# Fitting a minibinder to a helical patch on a DUF1330 protein

A binder for this site faced a mixed chemical problem. The target, a DUF1330 domain-containing protein from Pseudovibrio, offered helices on which two phenylalanines sat among glutamates, lysine, arginine and small polar residues. Covering the greasy parts meant approaching charges that are costly to strip of water.

Target sequence: MPKAYWVARVNIKDPDIYRFYMEAAPSVLRKHTGRILARGDKAEQLEGQEYHRHVIVEFDSMEDALNCYHSPEYQTAREFRNGIADVETVIVEGVD

Starting binder, 88 residues: SEEIEKVEGMSLEELKELLEKLIKKVEEAQKKAKDDEKSRILIDFLNKAADTIRDHLNSMSGEDGDEDELDELKDLLKVIIRIMQALQ

Predicted starting complex, target first:
Amino acid sequence: MPKAYWVARVNIKDPDIYRFYMEAAPSVLRKHTGRILARGDKAEQLEGQEYHRHVIVEFDSMEDALNCYHSPEYQTAREFRNGIADVETVIVEGVD
Amino acid sequence: SEEIEKVEGMSLEELKELLEKLIKKVEEAQKKAKDDEKSRILIDFLNKAADTIRDHLNSMSGEDGDEDELDELKDLLKVIIRIMQALQ
């Protein structure tokens, strides 16, 4: 079964509030087989709209990644960033 | 803080008791909260997180649920406590 990759790009408007999201989200990701592969501010923008923070999370399957995103716990954690960060999130199936 | 660290070791029953206490404190904080955008965002989260945790704890049977599921709920409870401290 192919892995899935949750790819997020973030511009944070309120770092103090966004920090609560960063505290709540990891255990939700882990419950649904999520592993953080990349996270941070050190990135080189080559083309397109600039974002300051990038996150890549690997999941065991597309289903696991989707179940994580739609879980009540993730949606609760997501509320911390609603309106205080610009976030683009996509889940893409890996090769193989 | 010591209060947040105590959450790590709590049983399902202890977590249910803690949640009831926190819900009452959230209600008090809502009455005293500043009328600004940041406070509204934090209060909205507190109410939603408390509801999510309550629904999950009530659906669990047995002594302790899945370890990952409990960790998830404990992390949300810790965040509630930290927000409550920040609102004071």

The binder faced the site with its third and fourth helices, and each variant was built on the current lead, the best design up to that point. All structures and binding changes here are computational predictions, not laboratory observations.

## 1. K38A + D68Q

Binder Lys38 formed a salt bridge with target Asp16 and touched Ile17, while binder Asp68 rested against target Lys31. My read on this pair was a large predicted loss in affinity. No reliable pose emerged. Removing two charges that complemented the target may have been responsible.

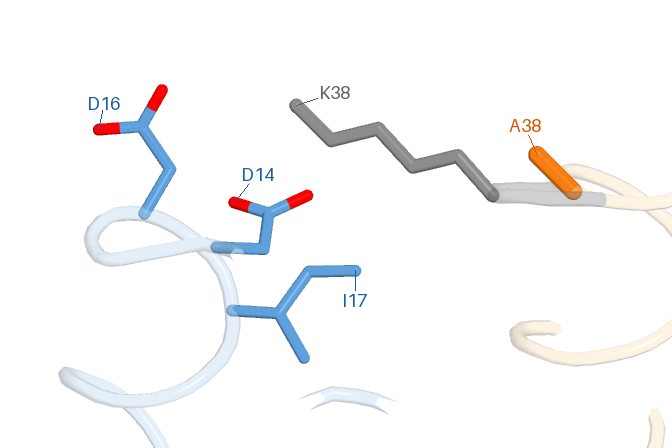
K38A near target Asp14, Asp16 and Ile17, overlaid on the earlier pose, with the old side chain gray, the new one orange and target residues blue. Each close-up shows one of several predicted models, with close polar atoms joined by dashes; the text counts only contacts that most of the models share.

## 2. T52N + V79H

Binder Thr52 hydrogen-bonded to target Thr76 and touched Pro72 and Glu73. Binder Val79 nestled among target Phe20, Glu23, Ala24 and Phe80. This variant was predicted to bind far less tightly, and its placement was uncertain. A bulky, polar histidine plausibly suited the valine's niche poorly, though T52N may have contributed.

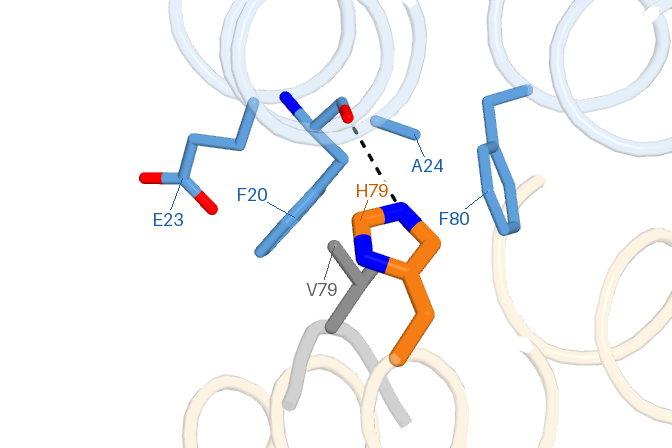
V79H with target Phe20, Glu23, Ala24 and Phe80.

## 3. S59M + E72V

Binder Ser59 had no steady target contact. Binder Glu72 touched target Val28 and paired with Lys31, but also crowded the like-charged Glu73. The variant outperformed the starting design in the predictions and became the current lead.

Val72 packed against target Ser27, Val28, Lys31 and Glu73, while Met59 stayed off the interface. Trading repulsion for nonpolar packing was probably worth the lost salt bridge, although neither mutation was tested alone.

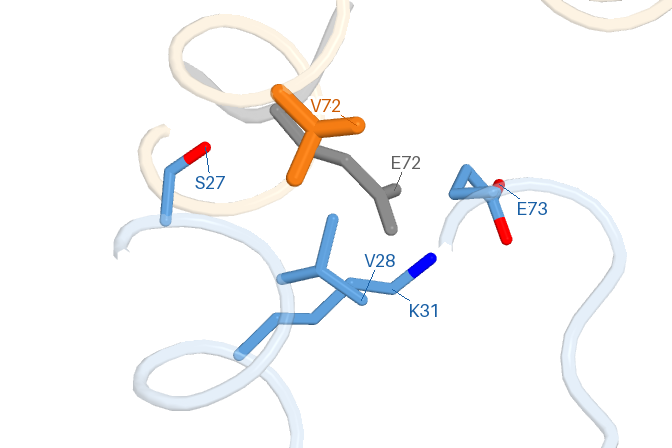
E72V with target Ser27, Val28, Lys31 and Glu73.

## 4. I80L

Binder Ile80, in helix 4, made no lasting contact with the target. The computed result was a large gain in affinity, and I80L was carried forward.

Leucine made no such contact either, and binder Lys38 lost its packing on target Ile17, so the contacts did not explain the gain. Leucine favors helices more than isoleucine does and may have steadied the binder.

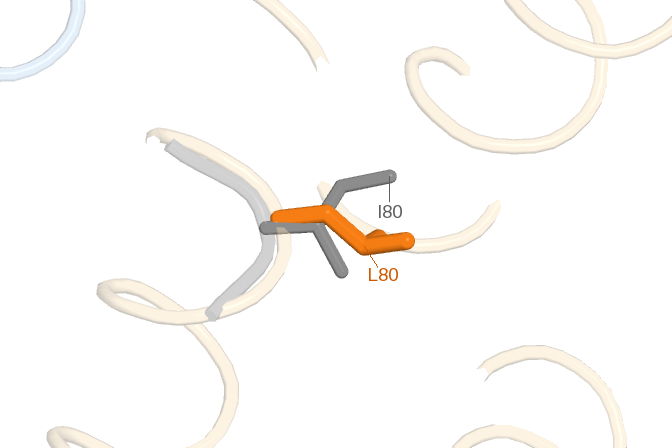
I80L, with no target residue close enough to draw.

## 5. D71E

Binder Asp71 formed a salt bridge with target Arg30. The D71E variant was expected to bind less tightly than the current lead. Glutamate kept the bridge and added packing on target Ser27, and binder Lys38 regained target Ile17, leaving no evident cause for the loss.

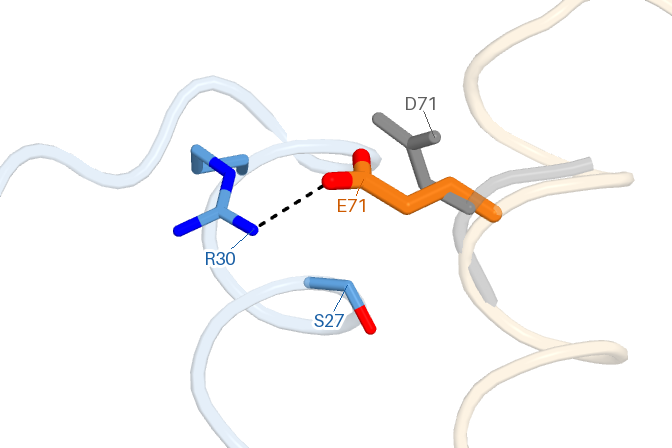
D71E with target Ser27 and Arg30.

## 6. D75Y + R82L

Binder Asp75 hydrogen-bonded to target Ser27, and binder Arg82 lay against target Phe20 and Glu23, forming a salt bridge with the latter. The pair fell far below the current lead in the modelling, with no dependable pose. Tyrosine's bulk or the loss of arginine's charge could each have been to blame.

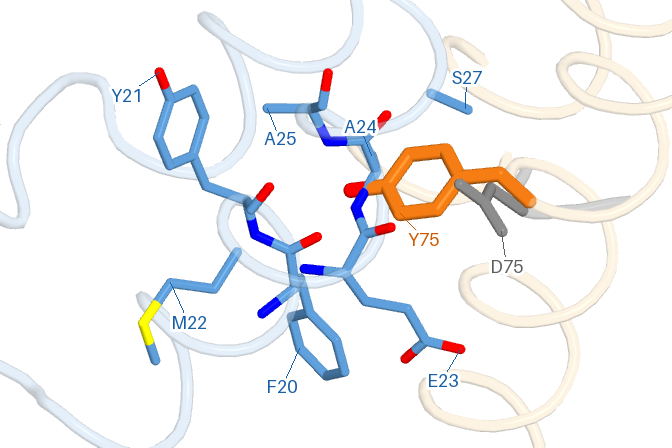
D75Y overlaid on the earlier pose, near target residues including Glu23, Ala24 and Ser27.

## 7. D44R + E69D

Binder Asp44 had no steady target contact, while binder Glu69 packed and formed a salt bridge with target Lys31. I read this one as a predicted gain in affinity, and both mutations joined the current lead.

The shorter Asp69 kept the bridge without the packing, and binder Lys48 picked up target Thr76. Arg44 made no steady contact, but might have helped by making the binder less negative near an acidic surface.

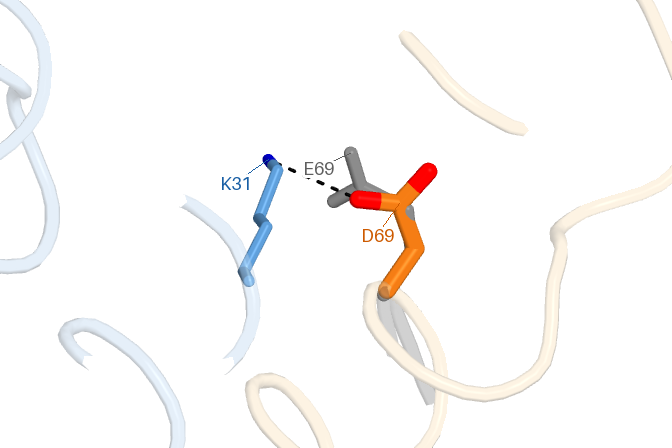
E69D with target Lys31.

## 8. K48R + D71E

Binder Lys48 lay against target Thr76 and Glu79, and binder Asp71 now only grazed target Ser27 and Arg30. Predicted binding was about as tight as before, so the current lead stayed.

Arg48 added a hydrogen bond to target Thr76 and a salt bridge to Glu79. Glu71 touched target Ser27 and paired with Arg30. Such exposed polar contacts may barely repay the water they displace.

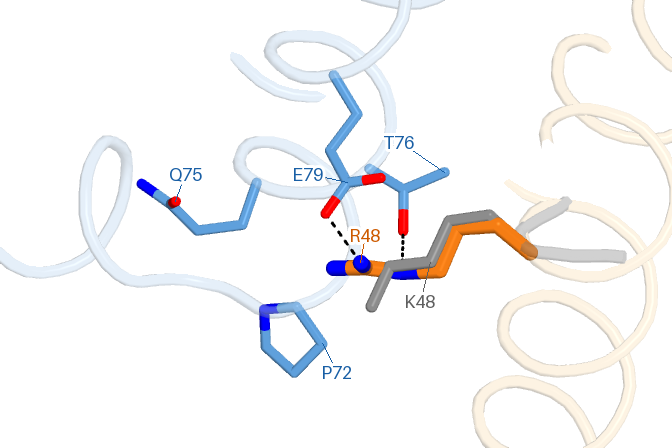
K48R with target Pro72, Gln75, Thr76 and Glu79.

## 9. K48R + M60K

The mutation of binder Lys48, beside target Thr76 and Glu79, came here with one at binder Met60, which lacked steady target contacts. The combination underperformed the current lead in the predictions.

Arg48 hydrogen-bonded to target Thr76 but lost Glu79, and binder Ile83 lost target Phe80. Lys60 stayed off the interface, so any harm from it was presumably indirect.

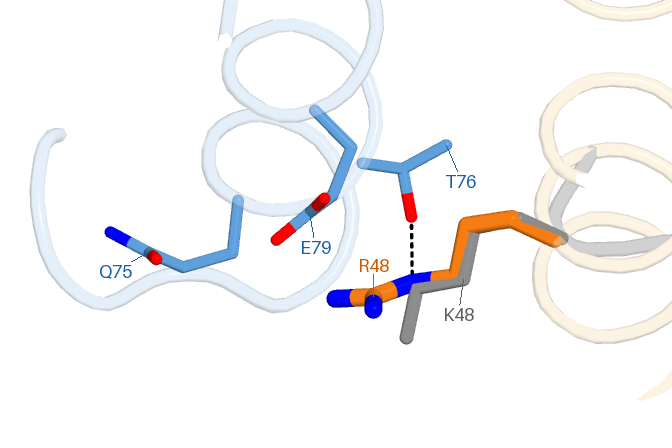
K48R with target Gln75, Thr76 and Glu79.

## 10. E13D + T52S

Binder Glu13 sat off the interface in helix 2. Binder Thr52 packed on target Glu73 and Thr76, hydrogen-bonding to the latter. The model pointed to a loss in affinity.

Asp13 made no steady contact. Ser52 kept the hydrogen bond but lost target Glu73. Binder His56 also lost its hydrogen bond to that glutamate, and binder Ile83 slipped off target Phe80, suggesting a loosened fit.

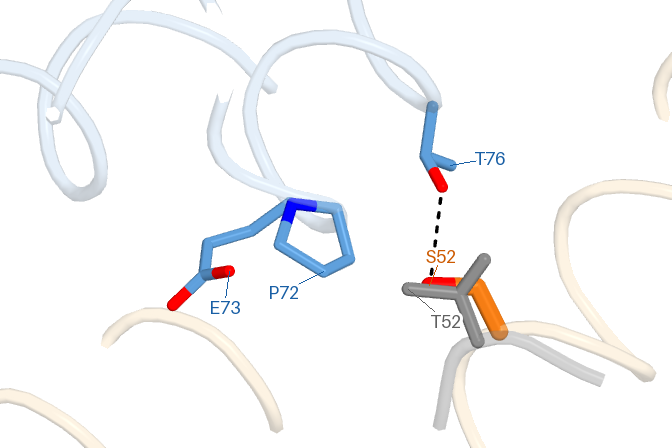
T52S with target Pro72, Glu73 and Thr76.

## 11. F45I + K48R

Binder Phe45 spanned target Ile17, Phe20, Glu79 and Phe80, a helical turn from binder Lys48 and its contacts with target Thr76 and Glu79. This variant was computed to bind far less tightly than the current lead.

Ile45 reached only target Phe80, while Arg48 paired with Glu79. Binder Ile41 and Leu42 gained target Ile17, but binder Thr52 and His56 lost their hydrogen bonds. Helix 3 may have shifted under the combined change.

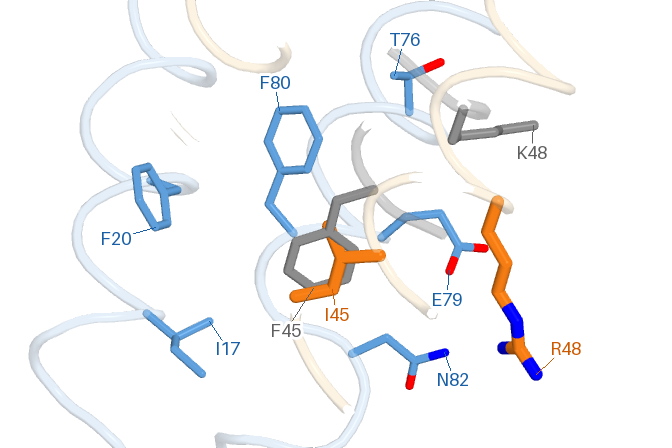
F45I + K48R with target Ile17, Phe20, Thr76, Glu79, Phe80 and Asn82.

## 12. D75T + L76R

Binder Asp75 hydrogen-bonded to target Ser27, and binder Leu76 only brushed target Ala24 and Glu73. The pair ranked far below the current lead in the predictions, without a trustworthy pose. A long, charged arginine may have fitted badly between the proteins, or threonine may have failed to replace the hydrogen bond.

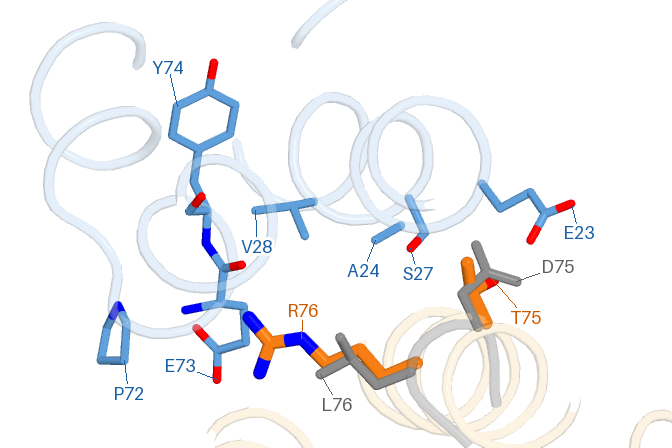
L76R + D75T overlaid on the earlier pose, near target residues including Ala24, Ser27, Val28 and Glu73.

## 13. L42M + L76Q

Both binder leucines made light contact, Leu42 with target Phe20 and Leu76 with target Ala24 and Glu73. My read was a large drop in predicted affinity.

Met42 grazed target Ile17 and Phe20, and Gln76 hydrogen-bonded to the backbone of target Glu73. However, binder Phe45 lost target Phe20 and binder Lys48 lost target Thr76. The leucines may have supported the surrounding packing more than their light contacts implied.

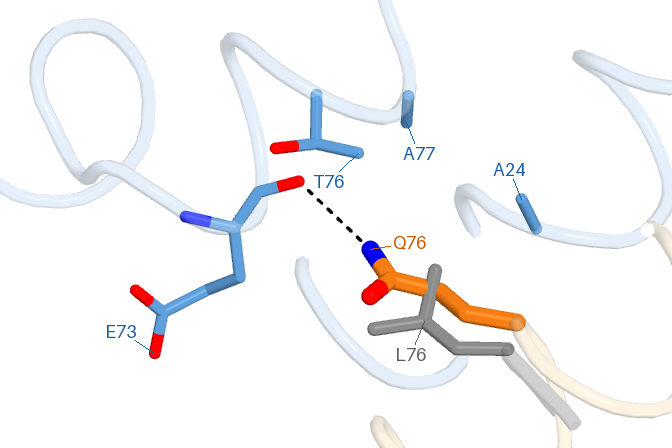
L76Q with target Ala24, Glu73, Thr76 and Ala77.

## 14. F45I + M60L

Binder Phe45 covered target Ile17, Phe20, Glu79 and Phe80, while binder Met60 had no steady partner on the target. The variant was predicted to bind about as tightly as the current lead, which was retained.

Ile45 held both target phenylalanines this time, and Leu60 stayed off the interface. Binder Ala49 and Leu76 gained target Phe80 as binder Ile83 lost it. The ring thus seemed dispensable when the neighbors repacked favorably.

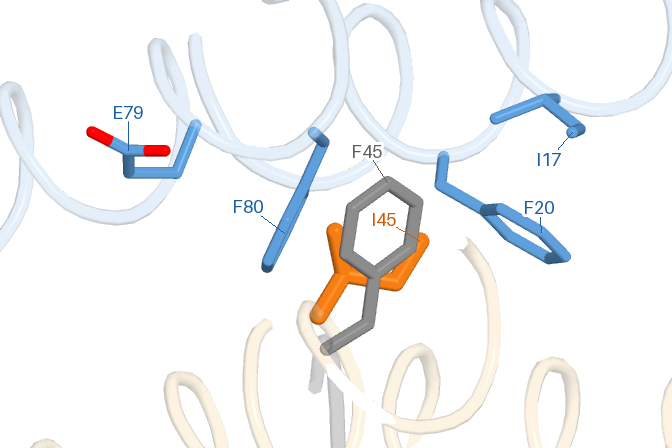
F45I with target Ile17, Phe20, Glu79 and Phe80.

## 15. T52S

This mutation removed just a methyl group from binder Thr52, which touched target Glu73 and hydrogen-bonded to Thr76. It underperformed the current lead in the modelling.

Serine kept the hydrogen bond, but the same contacts vanished as in variant 10, including the bond from binder His56 to target Glu73. The methyl probably helped seat this end of the helix, and its removal could account for the earlier loss without E13D.

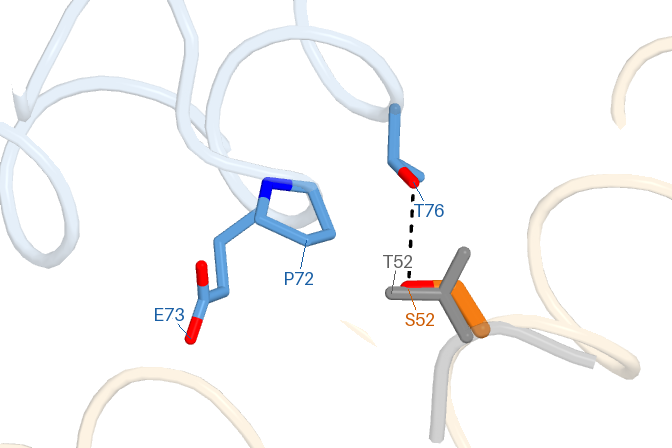
T52S with target Pro72, Glu73 and Thr76.

## 16. L42Q + R82Y

Binder Leu42 skimmed target Phe20, and binder Arg82 packed on that ring while pairing with target Glu23. The prediction was a steep loss in affinity, with the pose left in doubt. Polarity at 42 and the removal of charge at 82 were both plausible causes.

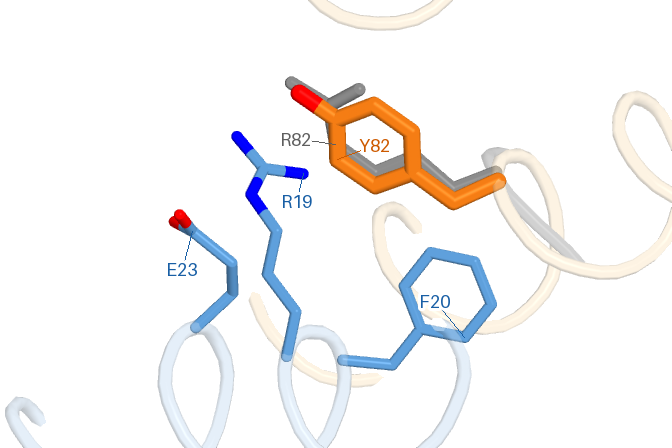
R82Y with target Arg19, Phe20 and Glu23.

## 17. V72Q + R82V

Binder Val72 touched target Ser27, Val28, Lys31 and Glu73, and binder Arg82 engaged target Phe20 and Glu23. This variant was expected to bind much less tightly than the current lead.

Gln72 kept all of valine's partners. Val82 retained only target Phe20, and binder Val79 lost target Glu23 and Ala24. That pointed toward the missing arginine, though glutamine's polarity may also have cost something.

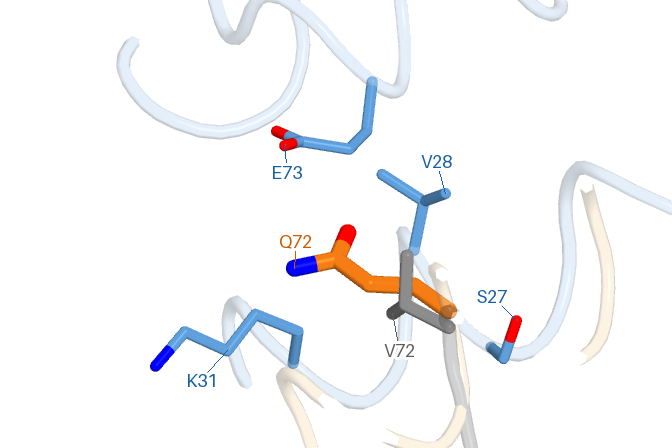
V72Q with target Ser27, Val28, Lys31 and Glu73.

## 18. K48R

Binder Lys48, resting on target Thr76 and Glu79, was here mutated alone. The variant roughly matched the current lead in the predictions and was not adopted.

Arginine kept both contacts and added a hydrogen bond to target Thr76, to no apparent benefit. This suggested that the losses in variants 9 and 11 came from the accompanying mutations or from the combinations.

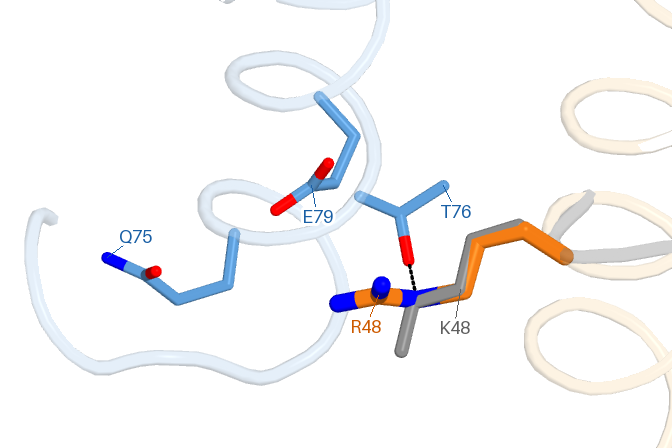
K48R with target Gln75, Thr76 and Glu79.

## The resulting design

Variant 7 was the best overall, carrying D44R + S59M + E69D + E72V + I80L. It was predicted to bind far better than the start, with a confidently modelled interface.

Final binder: SEEIEKVEGMSLEELKELLEKLIKKVEEAQKKAKDDEKSRILIRFLNKAADTIRDHLNMMSGEDGDEDDLDVLKDLLKVLIRIMQALQ

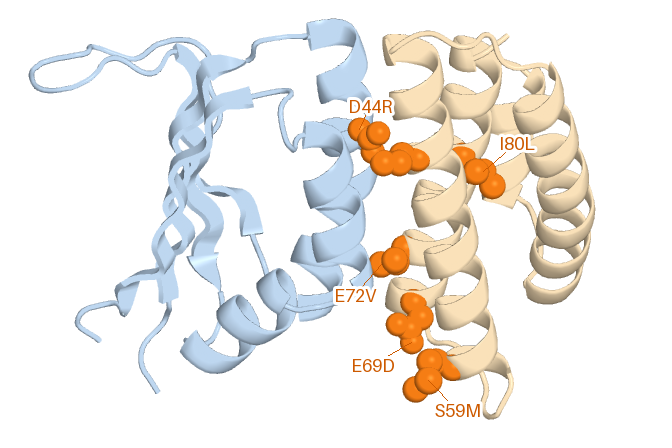
The final complex, with the target pale blue, the binder pale orange and side chains that differ from the start as orange spheres.

## What this target wants

The predictions favored a nonpolar center, with binder Phe45, Val79 and Ile83 covering target Phe20 and Phe80. Isoleucine at 45 was tolerated in only one of two combinations. Binder position 72 did well with valine in place of an acid beside target Glu73, and leucine at 80 gave a large predicted gain without steady target contact.

Around that center, the predictions favored matched polar groups. Binder Thr52 and His56 served target Thr76 and Glu73, binder Asp75 met target Ser27, binder Asp68 and Asp69 faced target Lys31, and binder Arg82 paired with target Glu23. Lysine and arginine did about equally well at binder position 48.

The modelling argued against serine at binder position 52. It also disfavored polar replacements for binder Leu42, Leu76 and Val79, and any tested replacement of Asp75 or Arg82, though those all came in pairs. Extra hydrogen bonds and salt bridges did not reliably improve predicted binding, and designs tended to fare better when the existing packing survived.